# Reading a Nanobody Interface, One Mutant at a Time

The target is the tRNA (Adenosine(37)-N6)-threonylcarbamoyltransferase complex dimerization subunit type 1 TsaB, from Candidatus Levybacteria.

Target sequence: MRNLLIIDTSDNKTIKIALEIDGRKEIVISDSKKLKSQTCLITIKQILEKKNLKPEDLSEIKVNKGPGSFTGLRVGISIANTFSHFLKIPVNGRKIGEIEEPVYN

Starting nanobody, numbered sequentially along the chain: QVQLVESGGGLVQAGGSLRLSCAASGYDHIVQVGGWYRQAPGKERELVAGIVAFMNWLYYADSVKGRFTISRDNAKNTVYLQMNSLKPEDTAVYYCAAYDHASFGKPYWGQGTQVTVSS

This is the structural model for those sequences.
């Protein structure tokens, strides 16, 4: 089973989280007027719970590395890299343990 | 500056217990994502237990499930690792790690605390 988490925090006012399960995608968009990292993690939790999945069930992460908001990109990329460390899964197809970095321009 | 200070390591007989503490200072926020890693001589550092507070998610390596418990105390900005039923194979330097968005998911590390389990 391929469970892909997609994180897009490139816009400083919204958070887009998608979960793709064997090619079928569900998307949740959240307003990020609060602390963006908290909102991002809560949104990830909610989309996983909706599908009866736990973080351990993820096989891969994709994250929008930019261009985009400096503050916004840091949040999404940080969460993606942290999950990659915990779960031993790739981010954007990179080798496990390689950190994804932002493109600001 | 972010500082992580581990304590609670030591020498213990097999079957015994230890509680490790990791106190964090210099963060903008209470530690939200943290973990305990260990490194035995000649081995790579491995994740032992992790906690993501906003997801109510706890991770444990298979080798420690049922024996170790990760927890945190927000008032003290401290993450704990309760280690029960210790085995000689648990002998290692234990490192606390904390993650935040400023580091792009690169963890901040403590200096480590030695745990030695004698048979």
């Amino acid at each position: 089973m391929r469970n892909l988490l997609i994180i897009d925090t490139s816009d400083n006012k919204t958070i887009k989280i998608a979960l793709e399960i064997d090619g079928r995608k569900e998307i949740v968009i959240s307003d990020s007027k609060k602390l963006k990292s908290q909102t991002c993690l809560i949104t990830i939790k909610q989309i996983l719970e909706k599908k009866n999945l736990k973080p351990e069930d993820l096989s891969e992460i994709k994250v929008n590395k930019g261009p985009g908001s400096f503050t916004g990109l840091r949040v999404g990329i940080s969460i993606a890299n942290t999950f990659s460390h915990f779960l031993k899964i790739p981010v954007n197809g990179r080798k496990i343990g390689e950190i994804e970095e932002p493109v600001y321009n | 500056q972010v500082q992580l200070v581990e304590s609670g390591g030591g020498l213990v007989q097999a079957g015994g217990s230890l509680r490790l503490s990791c106190a964090a200072s210099g963060y903008d926020h209470i530690v939200q994502v943290g973990g305990w890693y260990r490194q035995a001589p000649g081995k790579e550092r491995e994740l032992v237990a992790g906690i993501v507070a906003f997801m109510n998610w706890l991770y444990y390596a298979d080798s420690v499930k049922g024996r170790f418990t990760i927890s945190r105390d927000n008032a003290k900005n401290t993450v704990y690792l309760q280690m029960n039923s210790l085995k000689p194979e648990d002998t290692a330097v234990y490192y606390c790690a904390a993650y935040d968005h400023a580091s792009f998911g690169k963890p901040y590390w403590g200096q480590g605390t030695q745990v030695t389990v004698s048979s």

Every structure and every binding outcome here is a computer prediction; nothing was measured in a laboratory.

## 1. W57S with Y99I

Q: The template, meaning the best design so far, is the starting nanobody. Trp57 in CDR2 becomes serine and Tyr99 in CDR3 becomes isoleucine. How does the mutant compare?

A: It is far inferior by the score, so the template stays. In the template, Trp57 lies against the target's Pro55, Glu56, Phe86 and Leu87 and hydrogen-bonds to Glu56, while Tyr99 touches the target's Thr82 and Phe86. The mutant's predicted placement is too uncertain to compare contacts. Losing two aromatic side chains near Phe86 may well hurt, but the swaps are not separated.

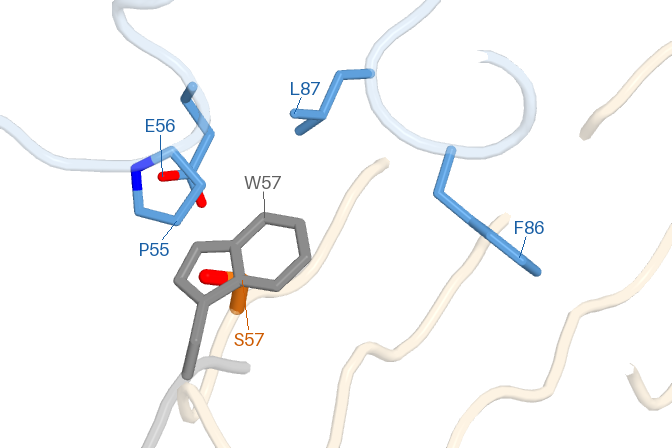
Close-up of W57S with the target's Pro55, Glu56, Phe86 and Leu87; the old side chain is gray, the new one orange and the target blue. These views use one predicted model apiece and draw its polar contacts as dashes; the description keeps to bonds found in a majority of the models.

## 2. V33S with V52T

Q: Two valines, Val33 in CDR1 and Val52 in CDR2, become the small polar residues serine and threonine. Does predicted binding hold up?

A: Predicted binding is greatly reduced, and the template is kept. Val33 sits on the target's Phe86, and Val52 touches both Leu41 and Phe86 of the target. Again the mutant has no reliable placement, so its new contacts are unknown. A likely factor is that hydroxyl groups suit this nonpolar patch less well than valine does.

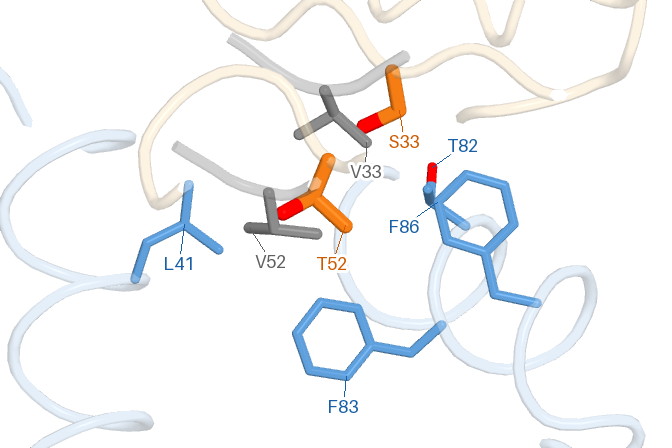
Close-up of V33S and V52T with the target's Leu41, Thr82, Phe83 and Phe86.

## 3. W57S with F104G

Q: W57S returns, now paired with F104G, which strips the side chain from a CDR3 phenylalanine. Where does this mutant rank?

A: It ranks far worse, and nothing is carried forward. In the template, Phe104 rests on the target's Arg74, Ile77 and Pro102, and its backbone hydrogen-bonds to the target's Asn81. Trp57 has the contacts described in trial 1. With no dependable placement for the mutant, one can only suspect the loss of two large aromatic groups, without saying which matters more.

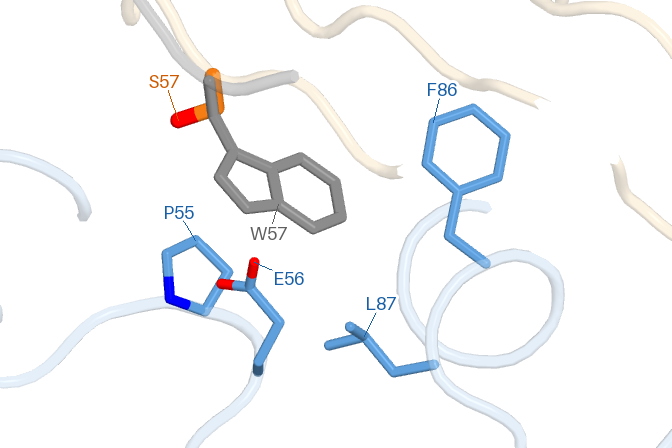
Close-up of W57S, laid onto the earlier design's pose, with the target's Pro55, Glu56, Phe86 and Leu87.

## 4. Q32L with F54I

Q: Gln32 in CDR1 becomes leucine, and Phe54 in CDR2 becomes isoleucine. Is the mutant a stronger or a weaker binder by prediction?

A: It is expected to be a stronger binder, and both swaps enter the template. Gln32 has no lasting contact with the target, whereas Leu32 reaches the target's Gln38 and Leu41. Ile54 keeps Phe54's contacts with those same two residues and adds the target's Ile42. Val52 loses its contact with the target's Phe86. The gain probably reflects more nonpolar contact around Leu41, though the pair was tested together.

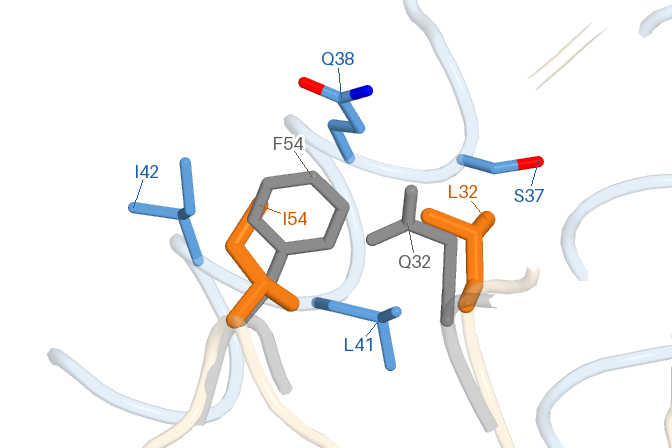
Close-up of F54I and Q32L with the target's Ser37, Gln38, Leu41 and Ile42.

## 5. G50K, Y59S and F104W

Q: In CDR2, Gly50 becomes lysine and Tyr59 becomes serine; in CDR3, Phe104 becomes tryptophan. Does the trio help?

A: No: the mutant is inferior by the score, and the template stands. Lys50 and Ser59 both now touch the target's Phe86, which Gly50 and Tyr59 only graze. Trp104 keeps Phe104's contacts with the target's Arg74, Ile77 and Pro102 but loses the backbone hydrogen bond to Asn81. Elsewhere, Trp57 drops its hydrogen bond to the target's Glu56. These lost hydrogen bonds may outweigh the added contacts.

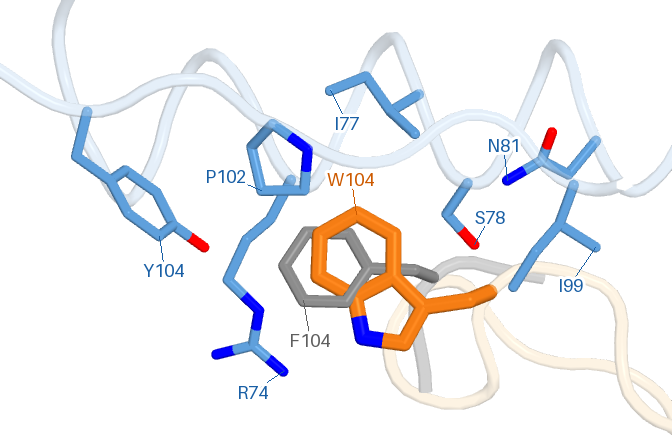
Close-up of F104W with the target's Arg74, Ile77, Ser78, Asn81, Ile99, Pro102 and Tyr104.

## 6. L32F, Y59G and G105T

Q: Leu32 in CDR1 becomes phenylalanine, Tyr59 in CDR2 becomes glycine, and Gly105 in CDR3 becomes threonine. What happens to the ranking?

A: The mutant ranks worse, leaving the template unchanged. Phe32 loses Leu32's contacts with the target's Gln38 and Leu41, and Gly59 gives up even the slight touch that Tyr59 has on Phe86. Thr105 gains the target's Ile99, and binder Tyr99 gains a hydrogen bond to the target's His85. The loss of nonpolar contact at position 32 is a plausible cause, but not an isolated one.

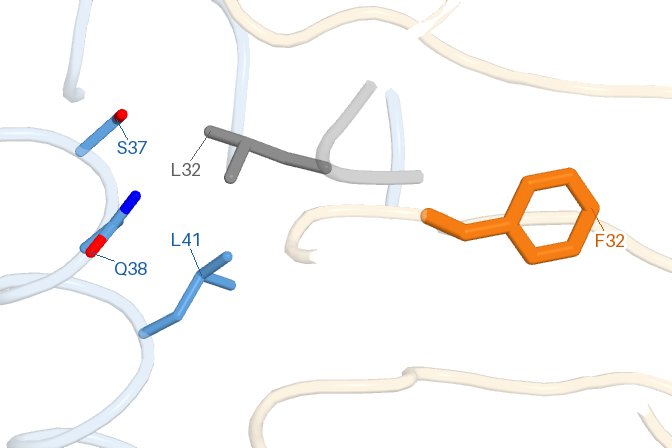
Close-up of L32F with the target's Ser37, Gln38 and Leu41.

## 7. V33G, V52L and F104G

Q: Val33 in CDR1 becomes glycine, Val52 in CDR2 becomes the longer leucine, and Phe104 in CDR3 becomes glycine. Can a mutant that gives up two side chains compete?

A: It is far superior by the score, and all three swaps join the template. Gly33 loses the target's Phe86, but Leu52 now covers the target's Phe83, Phe86 and Leu87 in place of Leu41. Gly104 gives up the side-chain contacts of Phe104, yet its backbone hydrogen-bonds to both Ser78 and Asn81 of the target. Leu32 also gains the target's Ser78 and Ile79. Leucine's larger nonpolar side chain may contribute, but credit belongs to the set.

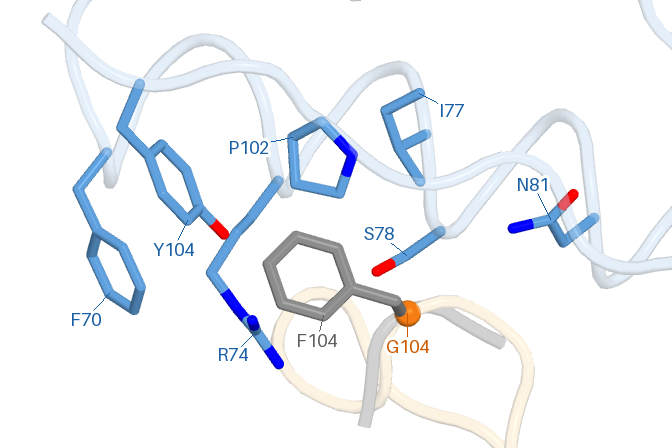
Close-up of F104G with the target's Phe70, Arg74, Ile77, Ser78, Asn81, Pro102 and Tyr104.

## 8. L52V with A102I

Q: Leu52 in CDR2 returns to valine, while Ala102 in CDR3 becomes the bulkier isoleucine. Is this an improvement on the template?

A: The mutant is expected to be a weaker binder, so neither swap is kept. Val52 still meets the target's Phe86 and regains Leu41, but loses Phe83 and Leu87. Ile102 retains the backbone hydrogen bond to the target's Arg74. Binder Tyr37 loses its hydrogen bond to the target's His85. Valine's shorter side chain could explain part of the drop.

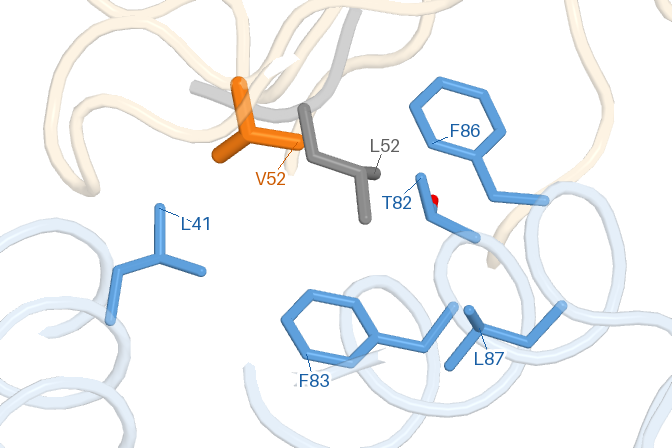
Close-up of L52V with the target's Leu41, Thr82, Phe83, Phe86 and Leu87.

## 9. L32Y with G105W

Q: Two aromatic residues arrive: tyrosine for Leu32 in CDR1 and tryptophan for Gly105 in CDR3. Do they strengthen the predicted interface?

A: Predicted binding is reduced, and the template remains. Tyr32 gains contact and a hydrogen bond with the target's Ser37, and keeps Ser78, Ile79 and Thr82, but loses Leu41. Trp105 reaches the target's Asn81, Ile99 and Pro102. Meanwhile Gly104 loses its backbone hydrogen bond to Asn81, and Lys106 loses Ile99. The new contacts perhaps come at too high a cost to the old ones.

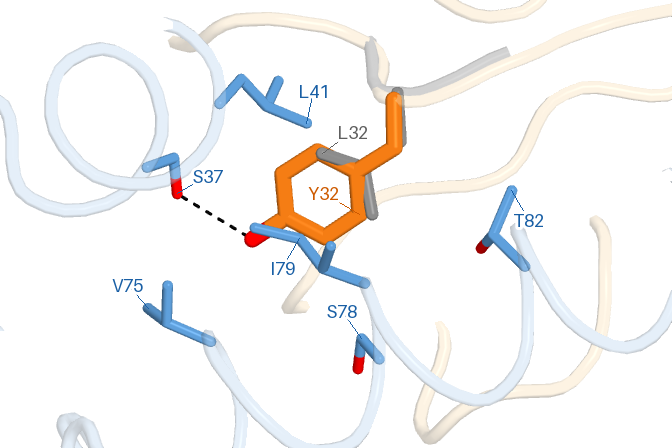
Close-up of L32Y with the target's Ser37, Leu41, Val75, Ser78, Ile79 and Thr82.

## 10. M55V with H101T

Q: Met55 in CDR2 becomes the shorter valine, and His101 in CDR3 becomes threonine. Which way does the score move?

A: Hardly at all: predicted binding is essentially unchanged, and the template is retained. Val55 keeps the target's Lys45, Pro55 and Phe83 but loses Ile44. Thr101 preserves both the contact with the target's Ser37 and the backbone hydrogen bond to Ser78. That largely preserved set of contacts fits the flat result, although Ile54 loses its backbone hydrogen bond to the target's Lys45.

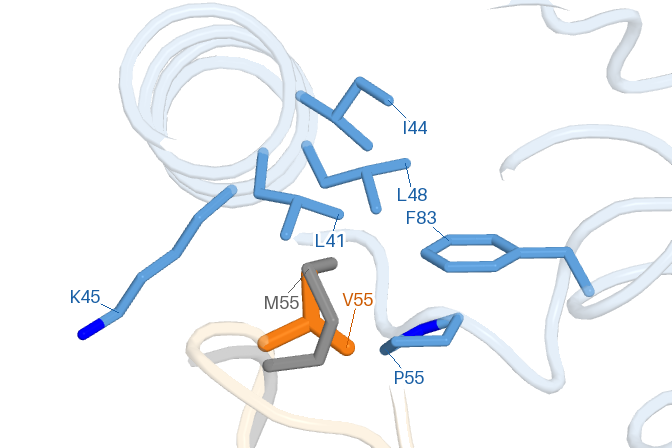
Close-up of M55V with the target's Leu41, Ile44, Lys45, Leu48, Pro55 and Phe83.

## 11. W57Y with H101V

Q: Trp57 in CDR2 becomes tyrosine, another aromatic, and His101 in CDR3 becomes valine. How does the pair fare?

A: The mutant ranks better, and both swaps are carried forward. Tyr57 stays on the target's Phe86 and Leu87 and touches Glu56, though it loses Pro55 and the hydrogen bond to Glu56. Val101 keeps His101's contact with Ser37 and backbone hydrogen bond to Ser78. Lys106 gains a salt bridge with the target's Glu101, and Tyr59 gains Lys88. The added pairing of opposite charges may help, but neither swap can be credited alone.

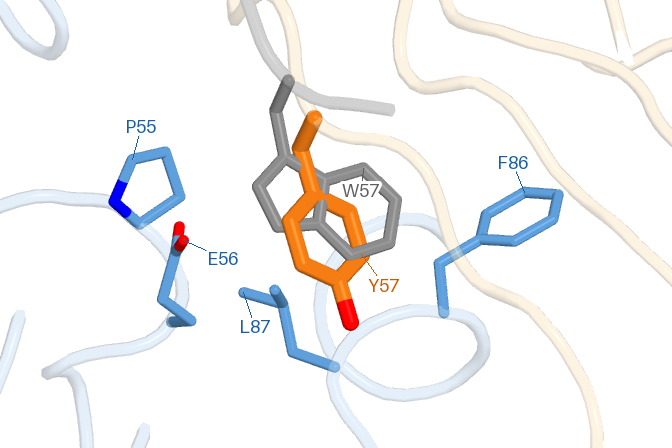
Close-up of W57Y with the target's Pro55, Glu56, Phe86 and Leu87.

## 12. Y99E with A102L

Q: In CDR3, Tyr99 becomes negatively charged glutamate and Ala102 becomes leucine. Does the template gain from it?

A: It does not; the mutant is inferior by the score and is set aside. Tyr99 touches the target's Thr82, His85 and Phe86 and hydrogen-bonds to His85. Glu99 hydrogen-bonds to both Thr82 and His85 but loses Phe86, plausibly because a charged side chain suits that ring poorly. Leu102 also loses Ala102's backbone hydrogen bond to the target's Arg74.

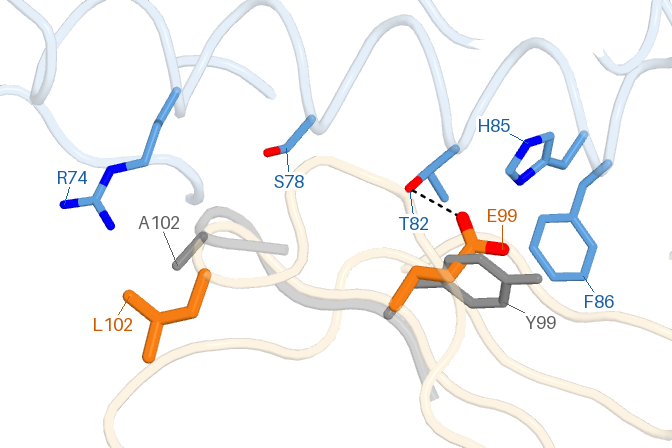
Close-up of Y99E and A102L with the target's Arg74, Ser78, Thr82, His85 and Phe86.

## 13. I30G, A102D and K106R

Q: Ile30 in CDR1 becomes glycine; in CDR3, Ala102 becomes aspartate and Lys106 becomes arginine. What does the prediction say?

A: It points to a weaker binder, so the template holds. Gly30 loses Ile30's contacts with the target's Ser37 and Gln38. Asp102 keeps the backbone hydrogen bond to Arg74, and Arg106 keeps both the contact with Ile99 and the salt bridge with Glu101. The missing side chain at position 30 is the clearest local loss, and a possible reason.

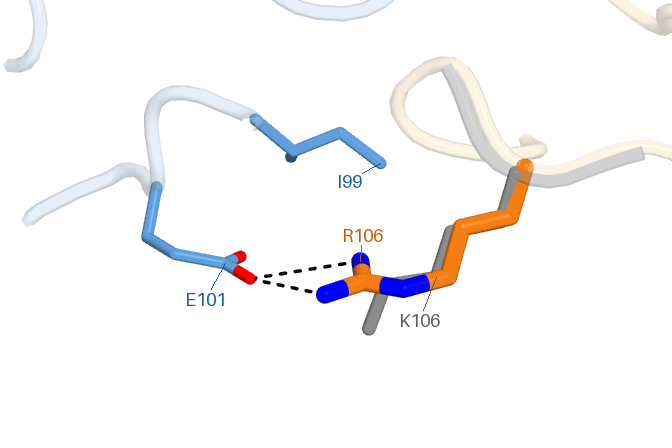
Close-up of K106R with the target's Ile99 and Glu101.

## 14. L32W, V101Q and S103E

Q: Leu32 in CDR1 becomes tryptophan; in CDR3, Val101 becomes glutamine and Ser103 becomes glutamate. Is the mutant competitive?

A: It ranks far worse, and the template is untouched. Trp32 keeps all of Leu32's contacts and adds the target's Ser37, so contacts at that position do not explain the fall. Gln101 exchanges Ser37 for Val75 and loses the backbone hydrogen bond to Ser78; Gly104 loses its own bond to Ser78 as well. Fewer backbone hydrogen bonds may be part of the answer. Glu103 makes only slight contact with Arg74.

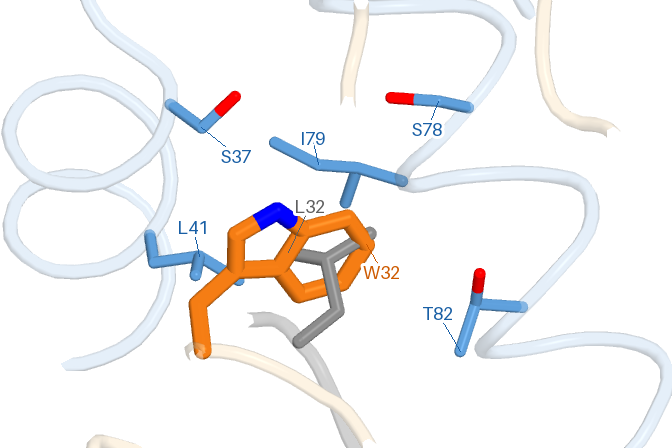
Close-up of L32W with the target's Ser37, Leu41, Ser78, Ile79 and Thr82.

## 15. Y59L, Y99L and G104W

Q: Tyr59 in CDR2 and Tyr99 in CDR3 both become leucine, and Gly104 in CDR3 becomes tryptophan. Does the extra bulk pay off?

A: Predicted binding is greatly reduced, and no swap is kept. Leu59 trades the target's Lys88 for Glu56 and Phe86. Leu99 still touches Thr82, His85 and Phe86 but cannot keep the hydrogen bond to His85, since its side chain is nonpolar. Trp104 gains Phe70, Arg74, Ile77 and Pro102 yet loses the backbone hydrogen bond to Ser78. Leu52 also loses Phe83 and Leu87.

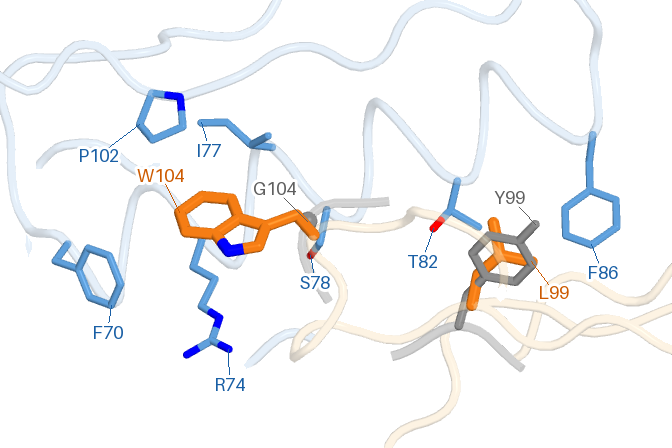
Close-up of G104W and Y99L with the target's Phe70, Arg74, Ile77, Ser78, Thr82, Phe86 and Pro102.

## 16. G104S with G105R

Q: Two neighboring CDR3 glycines change, Gly104 to serine and Gly105 to arginine. Where does the mutant land?

A: Far below the template by the score, so the template stays. Arg105 gains the target's Ile99 and a salt bridge with Glu101, but this does not rescue the ranking. Ser104 touches Ser78 while losing the backbone hydrogen bond to it, and keeps the one to Asn81. Ile30 loses Ser37, and Leu32 loses Leu41. Side chains at these glycines may disturb contacts nearby.

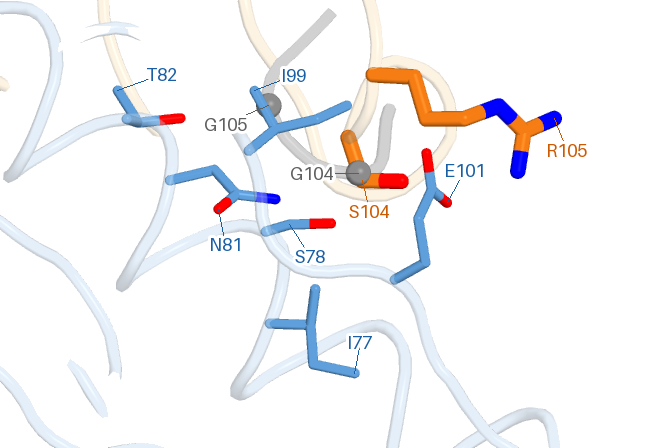
Close-up of G104S and G105R with the target's Ile77, Ser78, Asn81, Thr82, Ile99 and Glu101.

## The design that remains

The best design carries Q32L, V33G, V52L, F54I, W57Y, H101V and F104G, and ranks far better than the starting nanobody.

Final nanobody: QVQLVESGGGLVQAGGSLRLSCAASGYDHIVLGGGWYRQAPGKERELVAGILAIMNYLYYADSVKGRFTISRDNAKNTVYLQMNSLKPEDTAVYYCAAYDVASGGKPYWGQGTQVTVSS

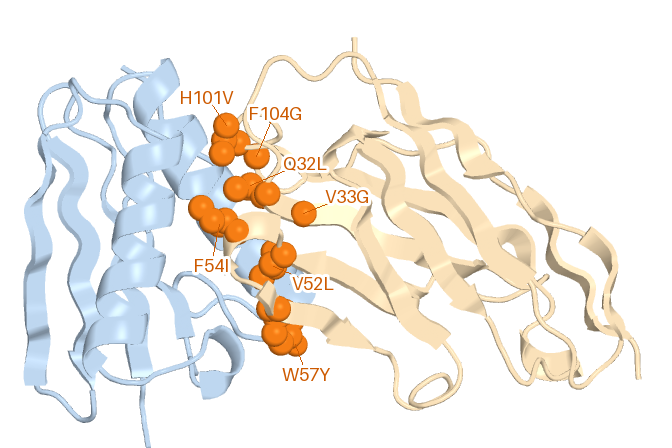
The whole final complex, with the target pale blue, the binder pale orange and the side chains that differ from the start shown as orange spheres.

## What this target wants from a binder

The predictions favor a nonpolar CDR1 and CDR2 surface over the target's Leu41, Phe83, Phe86 and Leu87. Leucine suits position 32, where phenylalanine, tyrosine and tryptophan all appear in losing mutants. Leucine also looks best at 52, isoleucine is favored at 54, and position 57 seems to need an aromatic, with serine best avoided. Position 55 appears more tolerant.

In CDR3, Tyr99 is worth keeping for its contact with Phe86 and hydrogen bond to His85; isoleucine, glutamate and leucine all sit in losing mutants. Small residues are favored at 102, 104 and 105, with backbone hydrogen bonds at 102 and 104. F104G does fail alongside W57S, so glycine there is no guarantee. Valine is favored at 101, and a positive charge at 106 can pair with the target's Glu101.

Most swaps were tested together, so these are leanings rather than rules. The broader lesson is that a new contact, even a salt bridge, does not ensure a better prediction if it disturbs contacts already in place.